The target is protein APE_1980.1 from Thermoproteota, or possibly one domain of it. The site in question is a loop and its flanking helices, together with neighbouring strand residues.

Target sequence: MEEHPRAWIISVGNELLIGRTINTNAAWLGSRLTLLGFEVERVVTVPDRVEDIAEEVGRALGRARVVITTGGLGPTYDDVTLQGVAMALGRGLKLHPGALEMVRRFYSKRGLGLTEDRVKMAMLPDGAEPLENPVGAAPGAVVEARGSLVASLPGVPSEMEAMFEKALRPLLEEIAPPGAVVECGIAVVGVPESSLAPYIKEASRVSPRVYVKSHPQGSEIGKPLVRVRVLARASTLEEARAEALKALEKVRRGVEELGGSISEEDSC

The binder is a nanobody, which starts as: QVQLQESGGGLVQAGGSLRLSCAASGSDVSKNVVTWYRQAPGKQREWVATMLPSGQKFYASSVEGRFTLSRDNAKNTVYLQMNSLKPEDTAVYYCNLYDGDKEYWGQGTQVTVSS

Predicted structure:
Amino acid sequence: MEEHPRAWIISVGNELLIGRTINTNAAWLGSRLTLLGFEVERVVTVPDRVEDIAEEVGRALGRARVVITTGGLGPTYDDVTLQGVAMALGRGLKLHPGALEMVRRFYSKRGLGLTEDRVKMAMLPDGAEPLENPVGAAPGAVVEARGSLVASLPGVPSEMEAMFEKALRPLLEEIAPPGAVVECGIAVVGVPESSLAPYIKEASRVSPRVYVKSHPQGSEIGKPLVRVRVLARASTLEEARAEALKALEKVRRGVEELGGSISEEDSC
Amino acid sequence: QVQLQESGGGLVQAGGSLRLSCAASGSDVSKNVVTWYRQAPGKQREWVATMLPSGQKFYASSVEGRFTLSRDNAKNTVYLQMNSLKPEDTAVYYCNLYDGDKEYWGQGTQVTVSS
Repeated sequence: MEEHPRAWIISVGNELLIGRTINTNAAWLGSRLTLLGFEVERVVTVPDRVEDIAEEVGRALGRARVVITTGGLGPTYDDVTLQGVAMALGRGLKLHPGALEMVRRFYSKRGLGLTEDRVKMAMLPDGAEPLENPVGAAPGAVVEARGSLVASLPGVPSEMEAMFEKALRPLLEEIAPPGAVVECGIAVVGVPESSLAPYIKEASRVSPRVYVKSHPQGSEIGKPLVRVRVLARASTLEEARAEALKALEKVRRGVEELGGSISEEDSC
Repeated sequence: QVQLQESGGGLVQAGGSLRLSCAASGSDVSKNVVTWYRQAPGKQREWVATMLPSGQKFYASSVEGRFTLSRDNAKNTVYLQMNSLKPEDTAVYYCNLYDGDKEYWGQGTQVTVSS
């Protein structure tokens, strides 16, 4: 039985691939999925092409419990994410009446009607349910297939975040593993990461339930700044915090022995 | 001023057929999204079928294979051919059209399917 169900994030957009836009959506989603107890196995960026989207979604089906796409849901010709998802599922697109009502309502509030391009945003893979967009026009979509929950979210960060919190998170909570996940950390000053490494390794071995990572925040020479993060998982929040603090204590001891100091703490 | 007039409803036995018409004036059915809805007593209005300006057509799963959209641009009319009618198809059928920023509805036509 899989204790840590896997998740894939598939980011759609030519602008991401050419470096014009930083992929903040993937980082945001990765943090939320991790705290829900999923193992984010892959973040993959693909162009605005049906075949590329379908290939990556297809690779995730049956392998990941959760597959999330972002971007490509708007009304223009290069908004092709749902076509790619439908292709991966071996399904067609169908006009969904709930999605159509969401689109109609969005535009009606603004004194606008439905055009062919606006109606096409309500075309979902057969068997999918719409996700309401609290901020923008394009509904998302969710469908269960081959043991995977496939969800498509818009690319604009404010729309994506709002849709996740309002519509997708409740569905994910139903399939998330039981227990709690916490993340906390410290900022270490005056100790190079290479000097901390043995203590990071020791902290990571306190429990199989912790993951410890250091992140240097600049030059290792001079006055180094290293941020140490601990992720802990347990059956209760109290236990997860205890595991995390135990690992951090090992790191704190190392900082003291090496003559460093702690400038910030992010409590569990 | 846009007006929609539905016609073609009536009483029919199960298994029978009817053709509903939605005749528009003041708006061009070939350039606008046209939708059929239906509402049975005590139920919420239900989407039935949509025709796009391109001619692409979509149907609710409950009617797919039995109902067919068509249009006659010279008469500025959209048709809903309803075959293999069932008692659960009994409802008032409404034509809906979007012209620019405005939504328009017809008055409805009653379809009654007897068992």

Residues are numbered sequentially along each chain, not by an antibody convention. All structures and binding effects here are computed predictions, not measurements.

At the start, the binder's Trp47, Thr50 and Phe58 gather around target Leu95, while its Val33 and Leu52 meet target Val119. Binder Ser54 hydrogen-bonds to target Glu116, and CDR3, the third binding loop, lies against target Arg104 and Leu112 to Leu114.

The first round is F58L, in CDR2, where the binder's phenylalanine rests on target Leu95 and Met123. Does this variant hold on to the target more tightly? Seemingly yes: predicted binding improves, and F58L is carried forward. Leucine keeps both contacts, although binder Thr50 loses touch with Leu95. A branched aliphatic side chain may fit this hydrophobic patch more comfortably than a flat ring.

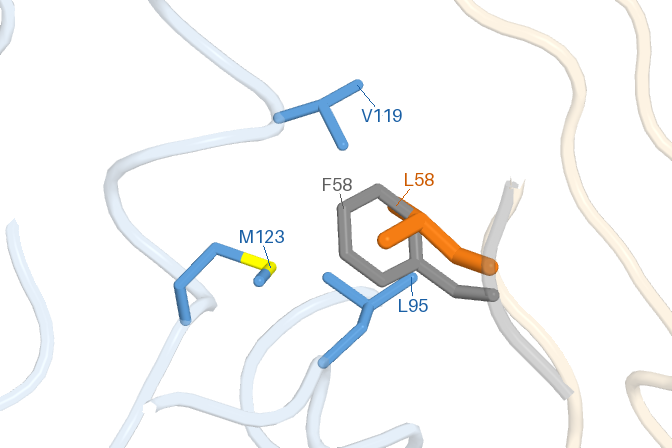
F58L is shown with target Leu95, Val119 and Met123, the old side chain in gray, the new one in orange and the target's residues in blue. Throughout, dashed lines are the polar contacts of just the one model drawn; only those that persist from model to model count as bonds in the text.

K102E reverses the charge of a CDR3 lysine that has no lasting contact with the target. Would ordering it give you a better binder than you have now? No, the prediction is an equivalent binder, so lysine stays. The glutamate finds no partner either, which probably explains why charge matters little here, despite some shuffling of contacts elsewhere.

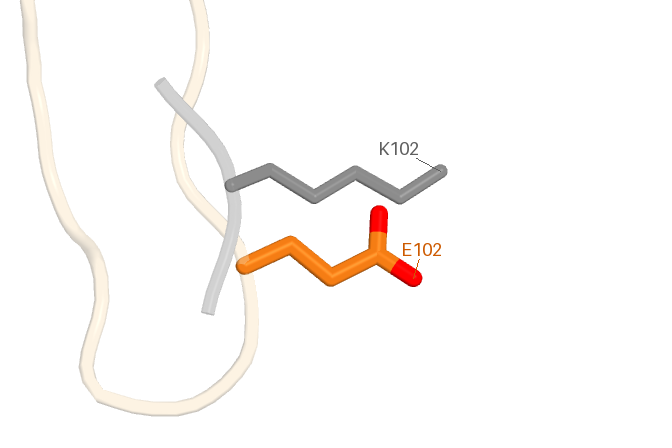
K102E is shown, with no target residue near enough to draw.

In the best design so far, binder Glu103 only grazes target Arg104. Up, down or flat: how does E103P affect binding? Down, in the prediction. Proline makes no stable contact with the target. Losing a weak attraction to the arginine may contribute, and so may proline's ring, which restricts the backbone and could change how CDR3 sits.

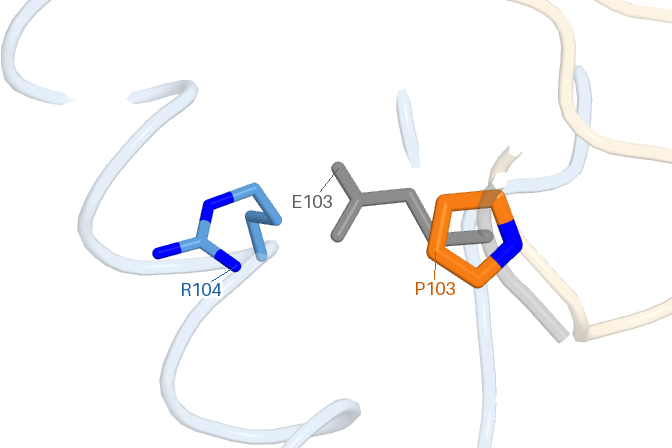
E103P is shown beside target Arg104.

V33W puts tryptophan in CDR1, where the binder's valine sits against target Thr115 and Val119. Does the variant grip more tightly? Seemingly not; its predicted grip loosens greatly. No reliable bound arrangement emerges, so there are no new contacts to inspect. The large double ring plausibly needs more room than this spot offers.

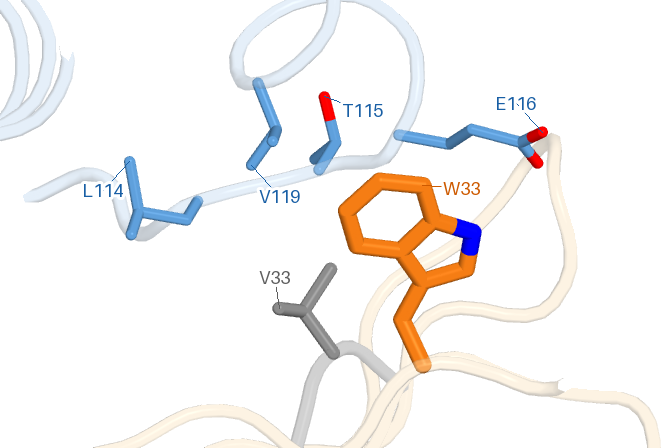
V33W is shown with target Leu114, Thr115, Glu116 and Val119.

V33L replaces the same valine, next to target Thr115 and Val119, with a side chain one carbon larger. Would this give you a better binder? No, a far worse one is predicted, and again the nanobody cannot be placed with confidence. Leucine is hydrophobic like valine, so the likely trouble is its longer reach and different branching.

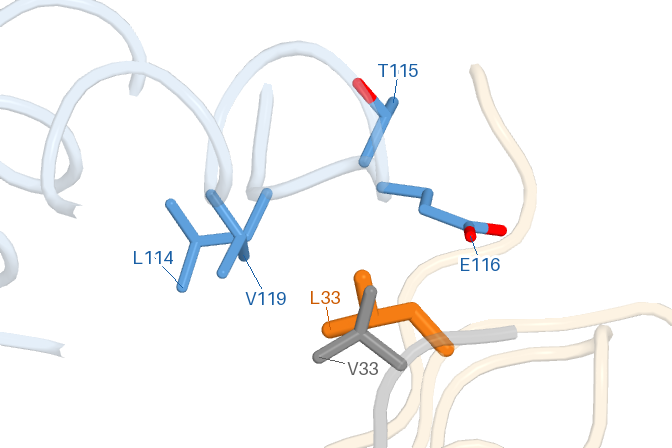
V33L is shown with target Leu114, Thr115, Glu116 and Val119.

Binder Leu52, in CDR2, lies against target Glu116 and Val119. Does L52Y send binding up, send it down or leave it flat? Sharply down, by the prediction. The variant has no dependable position on the target, so any reason is a guess, but a rigid phenol ring may be hard to accommodate where leucine fits.

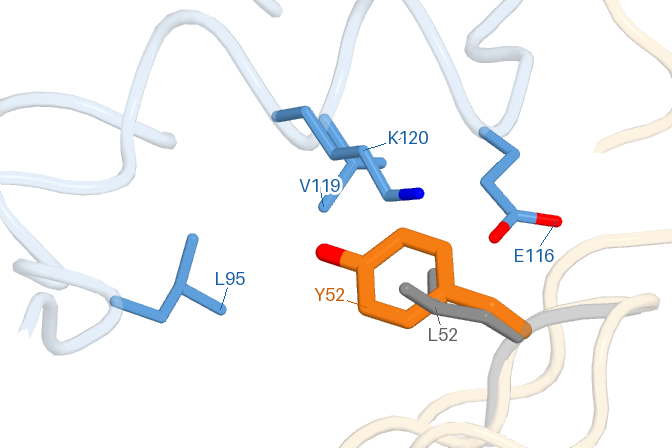
L52Y is laid onto the earlier design's pose, with target Leu95, Glu116, Val119 and Lys120.

Y98S exchanges a CDR3 tyrosine, which leans on target Gly113 and Leu114, for serine. Does this variant hold the target more firmly? Seemingly yes, and by a large predicted margin, so Y98S joins F58L in the best design so far.

Serine still touches both residues and adds a hydrogen bond to the backbone of Leu114. Nearby, the backbone of binder Gly100 now bonds to the target's Leu114 backbone and to its Arg118. Binder Trp47 also reaches target Leu100, while binder Asp101 leaves target Leu112. Removing the ring probably lets CDR3 settle close enough to pair with the target loop, since hydrogen bonds need short distances and suitable angles.

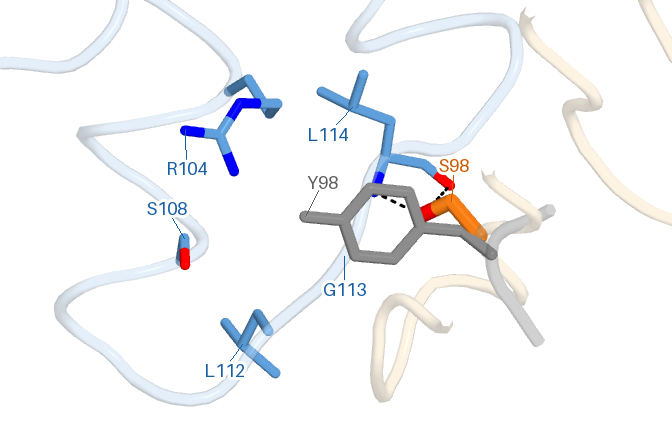
Y98S is shown with target Arg104, Ser108, Leu112, Gly113 and Leu114.

L58V shortens the binder leucine that touches target Leu95 and Met123. Would ordering it improve on what you have? No, it is expected to be a much worse binder. Valine keeps Leu95 but loses Met123. Phenylalanine and leucine both span the pair, so reach appears to matter here as well as shape.

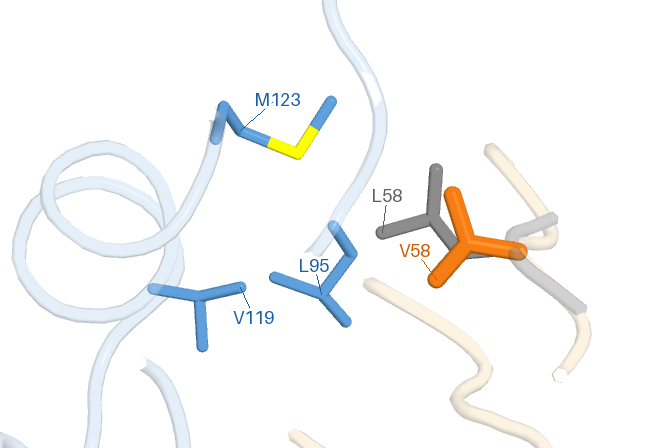
L58V is shown with target Leu95, Val119 and Met123.

V33I adds a carbon to the binder valine beside target Thr115 and Val119, keeping its branch point. Is the effect on binding up, down or flat? Far down, as modelled. Isoleucine touches target Leu114 and Thr115 but no longer Val119. Taken with tryptophan and leucine, this suggests a closely fitted space in which even a little extra volume disturbs the packing.

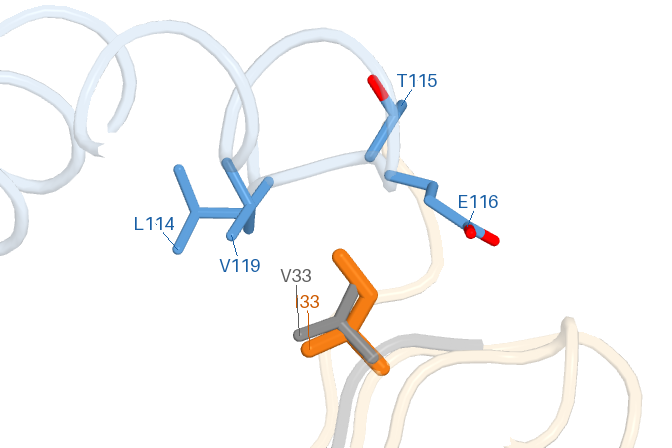
V33I is shown with target Leu114, Thr115, Glu116 and Val119.

L52K places a positive charge where the binder's leucine meets target Glu116 and Val119. Does the variant cling more tightly? Seemingly not; its computed grip loosens. Lysine keeps both contacts and forms a salt bridge with Glu116, and binder Val33 gains target Leu114, so the contacts alone do not explain the loss. One possibility is that the bridge fails to repay the cost of pulling charged groups out of water.

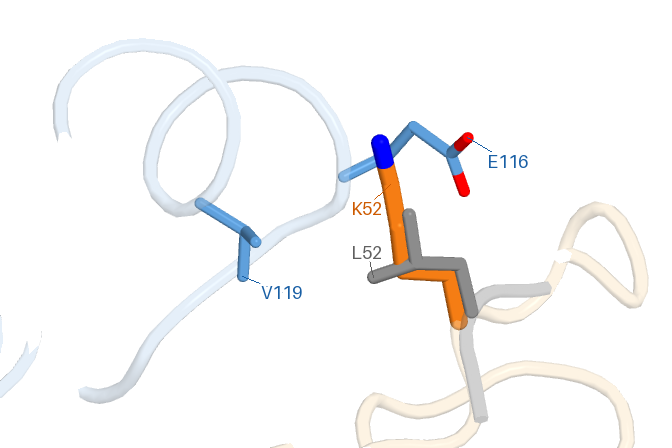
L52K is shown with target Glu116 and Val119.

G100N gives a side chain to binder Gly100, whose backbone hydrogen-bonds to target Arg118 and to the backbones of target Gly113 and Leu114. Would you get a better binder? No, a comparable one is predicted, and glycine stays. Asparagine bonds to Arg118, binder Asp99 takes over the backbone pairing with Gly113 and Leu114, and binder Ser98 loses touch with Gly113. The bonds seem to be redistributed with little net gain.

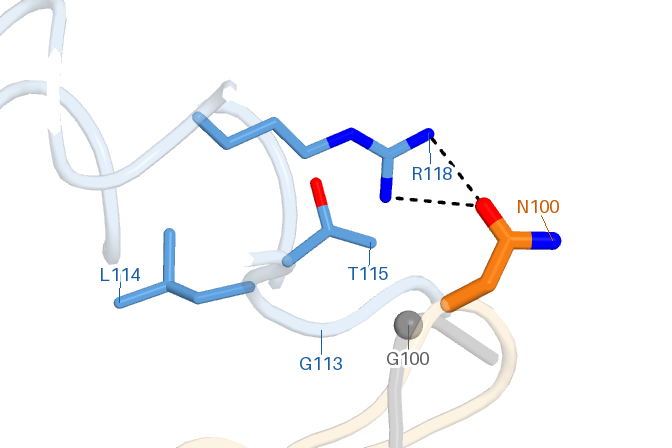
G100N is shown with target Gly113, Leu114, Thr115 and Arg118.

Y59F removes the hydroxyl from a CDR2 tyrosine that just brushes target Lys94. Up, down or flat? Predicted binding is flat, and the substitution is not kept. Phenylalanine has no persistent target contact, which suggests that the hydroxyl contributes little to the interface.

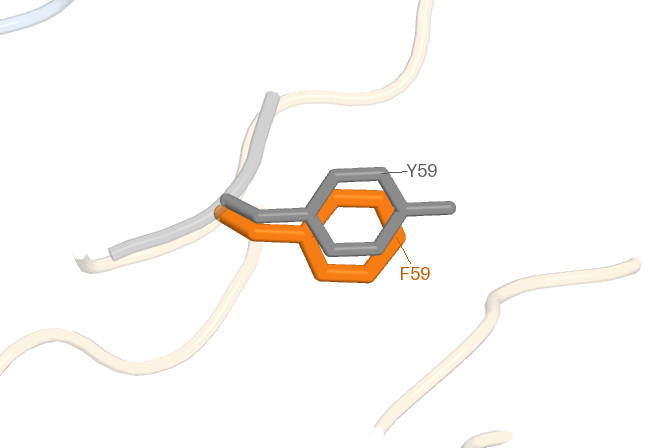
Y59F is shown, with no target residue close enough to include.

D99I swaps a CDR3 aspartate, in only glancing contact with target Leu114, for isoleucine. Does this tighten the hold? Seemingly not; the modelled hold becomes much weaker. Isoleucine finds no steady partner, and binder Gly100 loses its hydrogen bonds to target Leu114 and Arg118. Binder Asp101 instead rests on target Leu112 and pairs with its backbone. Aspartate may therefore help to shape CDR3, mattering through its neighbours more than through its own contacts.

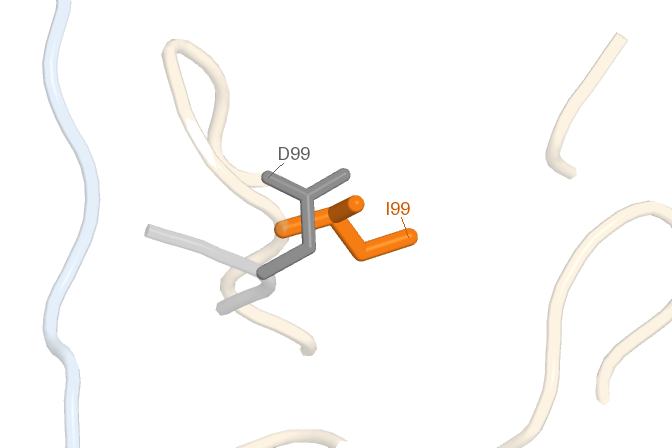
D99I is shown, with no target residue within drawing distance.

G100V puts a branched hydrophobic residue in place of the binder glycine that bonds to target Gly113, Leu114 and Arg118. Would ordering this one get you a better binder? No, an equivalent one by the prediction, so glycine remains. Valine keeps the backbone bond to Arg118 and touches target Thr115. It gives up the pairing with Gly113 and Leu114, but binder Asp99 picks up Gly113, and the gains and losses apparently cancel.

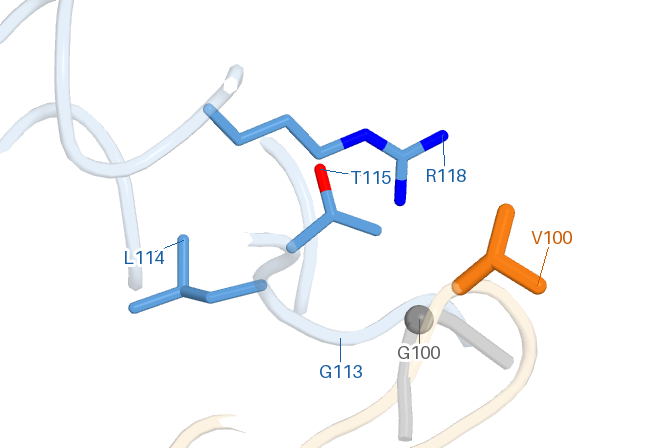
G100V is shown with target Gly113, Leu114, Thr115 and Arg118.

Binder Ser98 touches target Gly113 and Leu114 and hydrogen-bonds to the latter's backbone. Which way does S98L move binding, if at all? Steeply down, in the prediction, with no trustworthy placement on the target. Leucine lacks the hydroxyl and adds bulk. Since tyrosine has a hydroxyl and also trails serine, the position probably suits a side chain that is both small and polar.

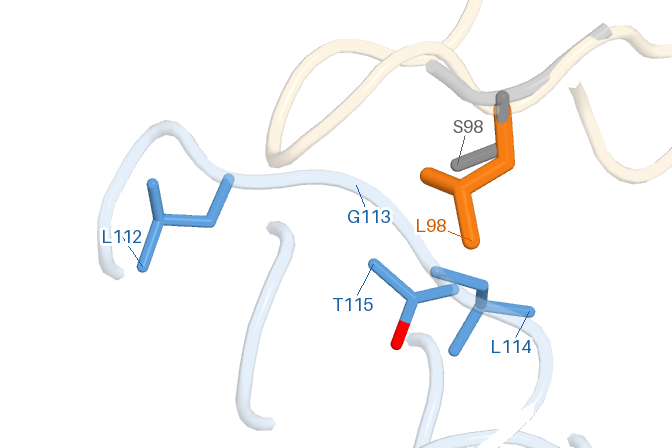
S98L is laid onto the earlier design's pose, with target Leu112, Gly113, Leu114 and Thr115.

G100T brings threonine to the binder position where glycine bonds to target Gly113, Leu114 and Arg118. Does the variant hold on more tightly? Seemingly not; its predicted grip stays similar, and the best design so far is unchanged. Threonine's backbone keeps the bonds to Gly113 and Arg118 but not Leu114, while binder Asp99 also pairs with Gly113. The loop seems able to absorb a modest side chain here by shifting its bonds.

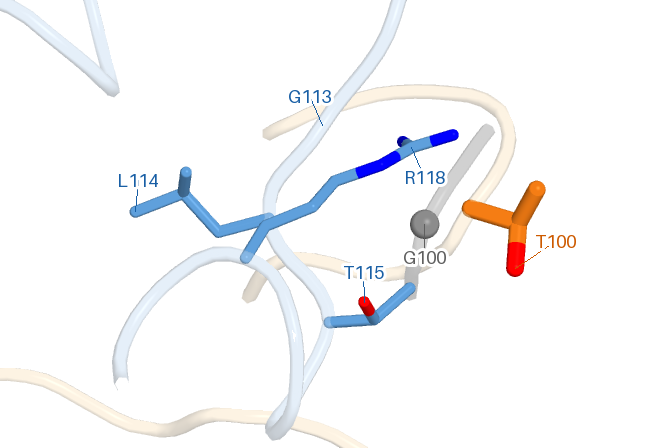
G100T is shown with target Gly113, Leu114, Thr115 and Arg118.

S54I replaces a CDR2 serine that hydrogen-bonds to target Glu116 through both backbone and side chain. Would it give you a better binder? No, a far worse one is expected, and its position on the target becomes uncertain. Isoleucine has no hydroxyl to offer and would put a bulky nonpolar group beside a carboxylate, which likely undoes this polar anchor.

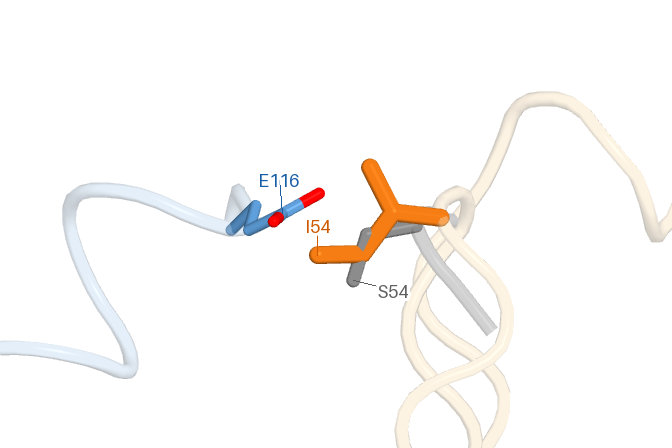
S54I is shown beside target Glu116.

The best design overall is F58L/Y98S, which is predicted to bind far better than the start and has a confidently modelled interface.

Its sequence is: QVQLQESGGGLVQAGGSLRLSCAASGSDVSKNVVTWYRQAPGKQREWVATMLPSGQKLYASSVEGRFTLSRDNAKNTVYLQMNSLKPEDTAVYYCNLSDGDKEYWGQGTQVTVSS

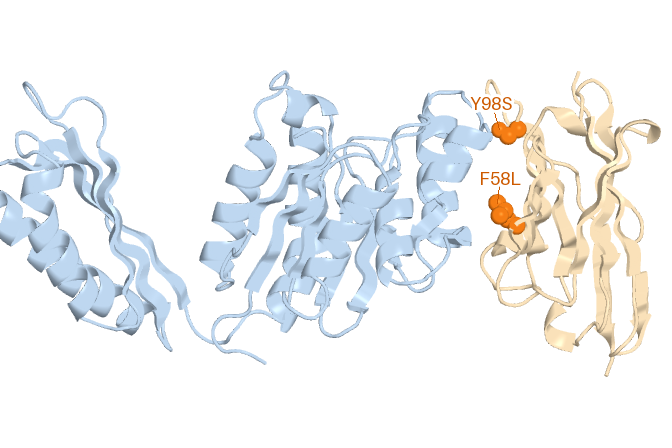
The whole final complex is shown with the target in pale blue, the binder in pale orange and the F58L/Y98S side chains as orange spheres.

What, then, does this target want from a binder? The predictions favor closely sized aliphatic side chains on its hydrophobic surface: binder Leu58 spanning target Leu95 and Met123, and binder Val33 and Leu52 against target Val119. They favor small polar residues where the target offers hydrogen bonds, with binder Ser54 at target Glu116 and binder Ser98 at the backbone of target Leu114. Alongside these, the CDR3 backbone bonds to target Gly113, Leu114 and Arg118, apparently supported by binder Asp99.

Other modelled contacts complete the interface. Binder Glu103 meets target Arg104 and Ser108. In the framework, Trp47 covers target Leu95, Pro97 and Leu100, Arg45 pairs with target Glu101, and Ser61 and Glu64 engage target Lys94, although no round tests these framework positions.

The predictions argue against enlarging binder position 33, shortening 58 to valine, putting tyrosine or lysine at 52, or placing proline at 103. They also disfavor bulky hydrophobic residues at 54, 98 and 99. The substitutions tried at 59, 100 and 102 make little predicted difference, so those positions appear to offer the most freedom.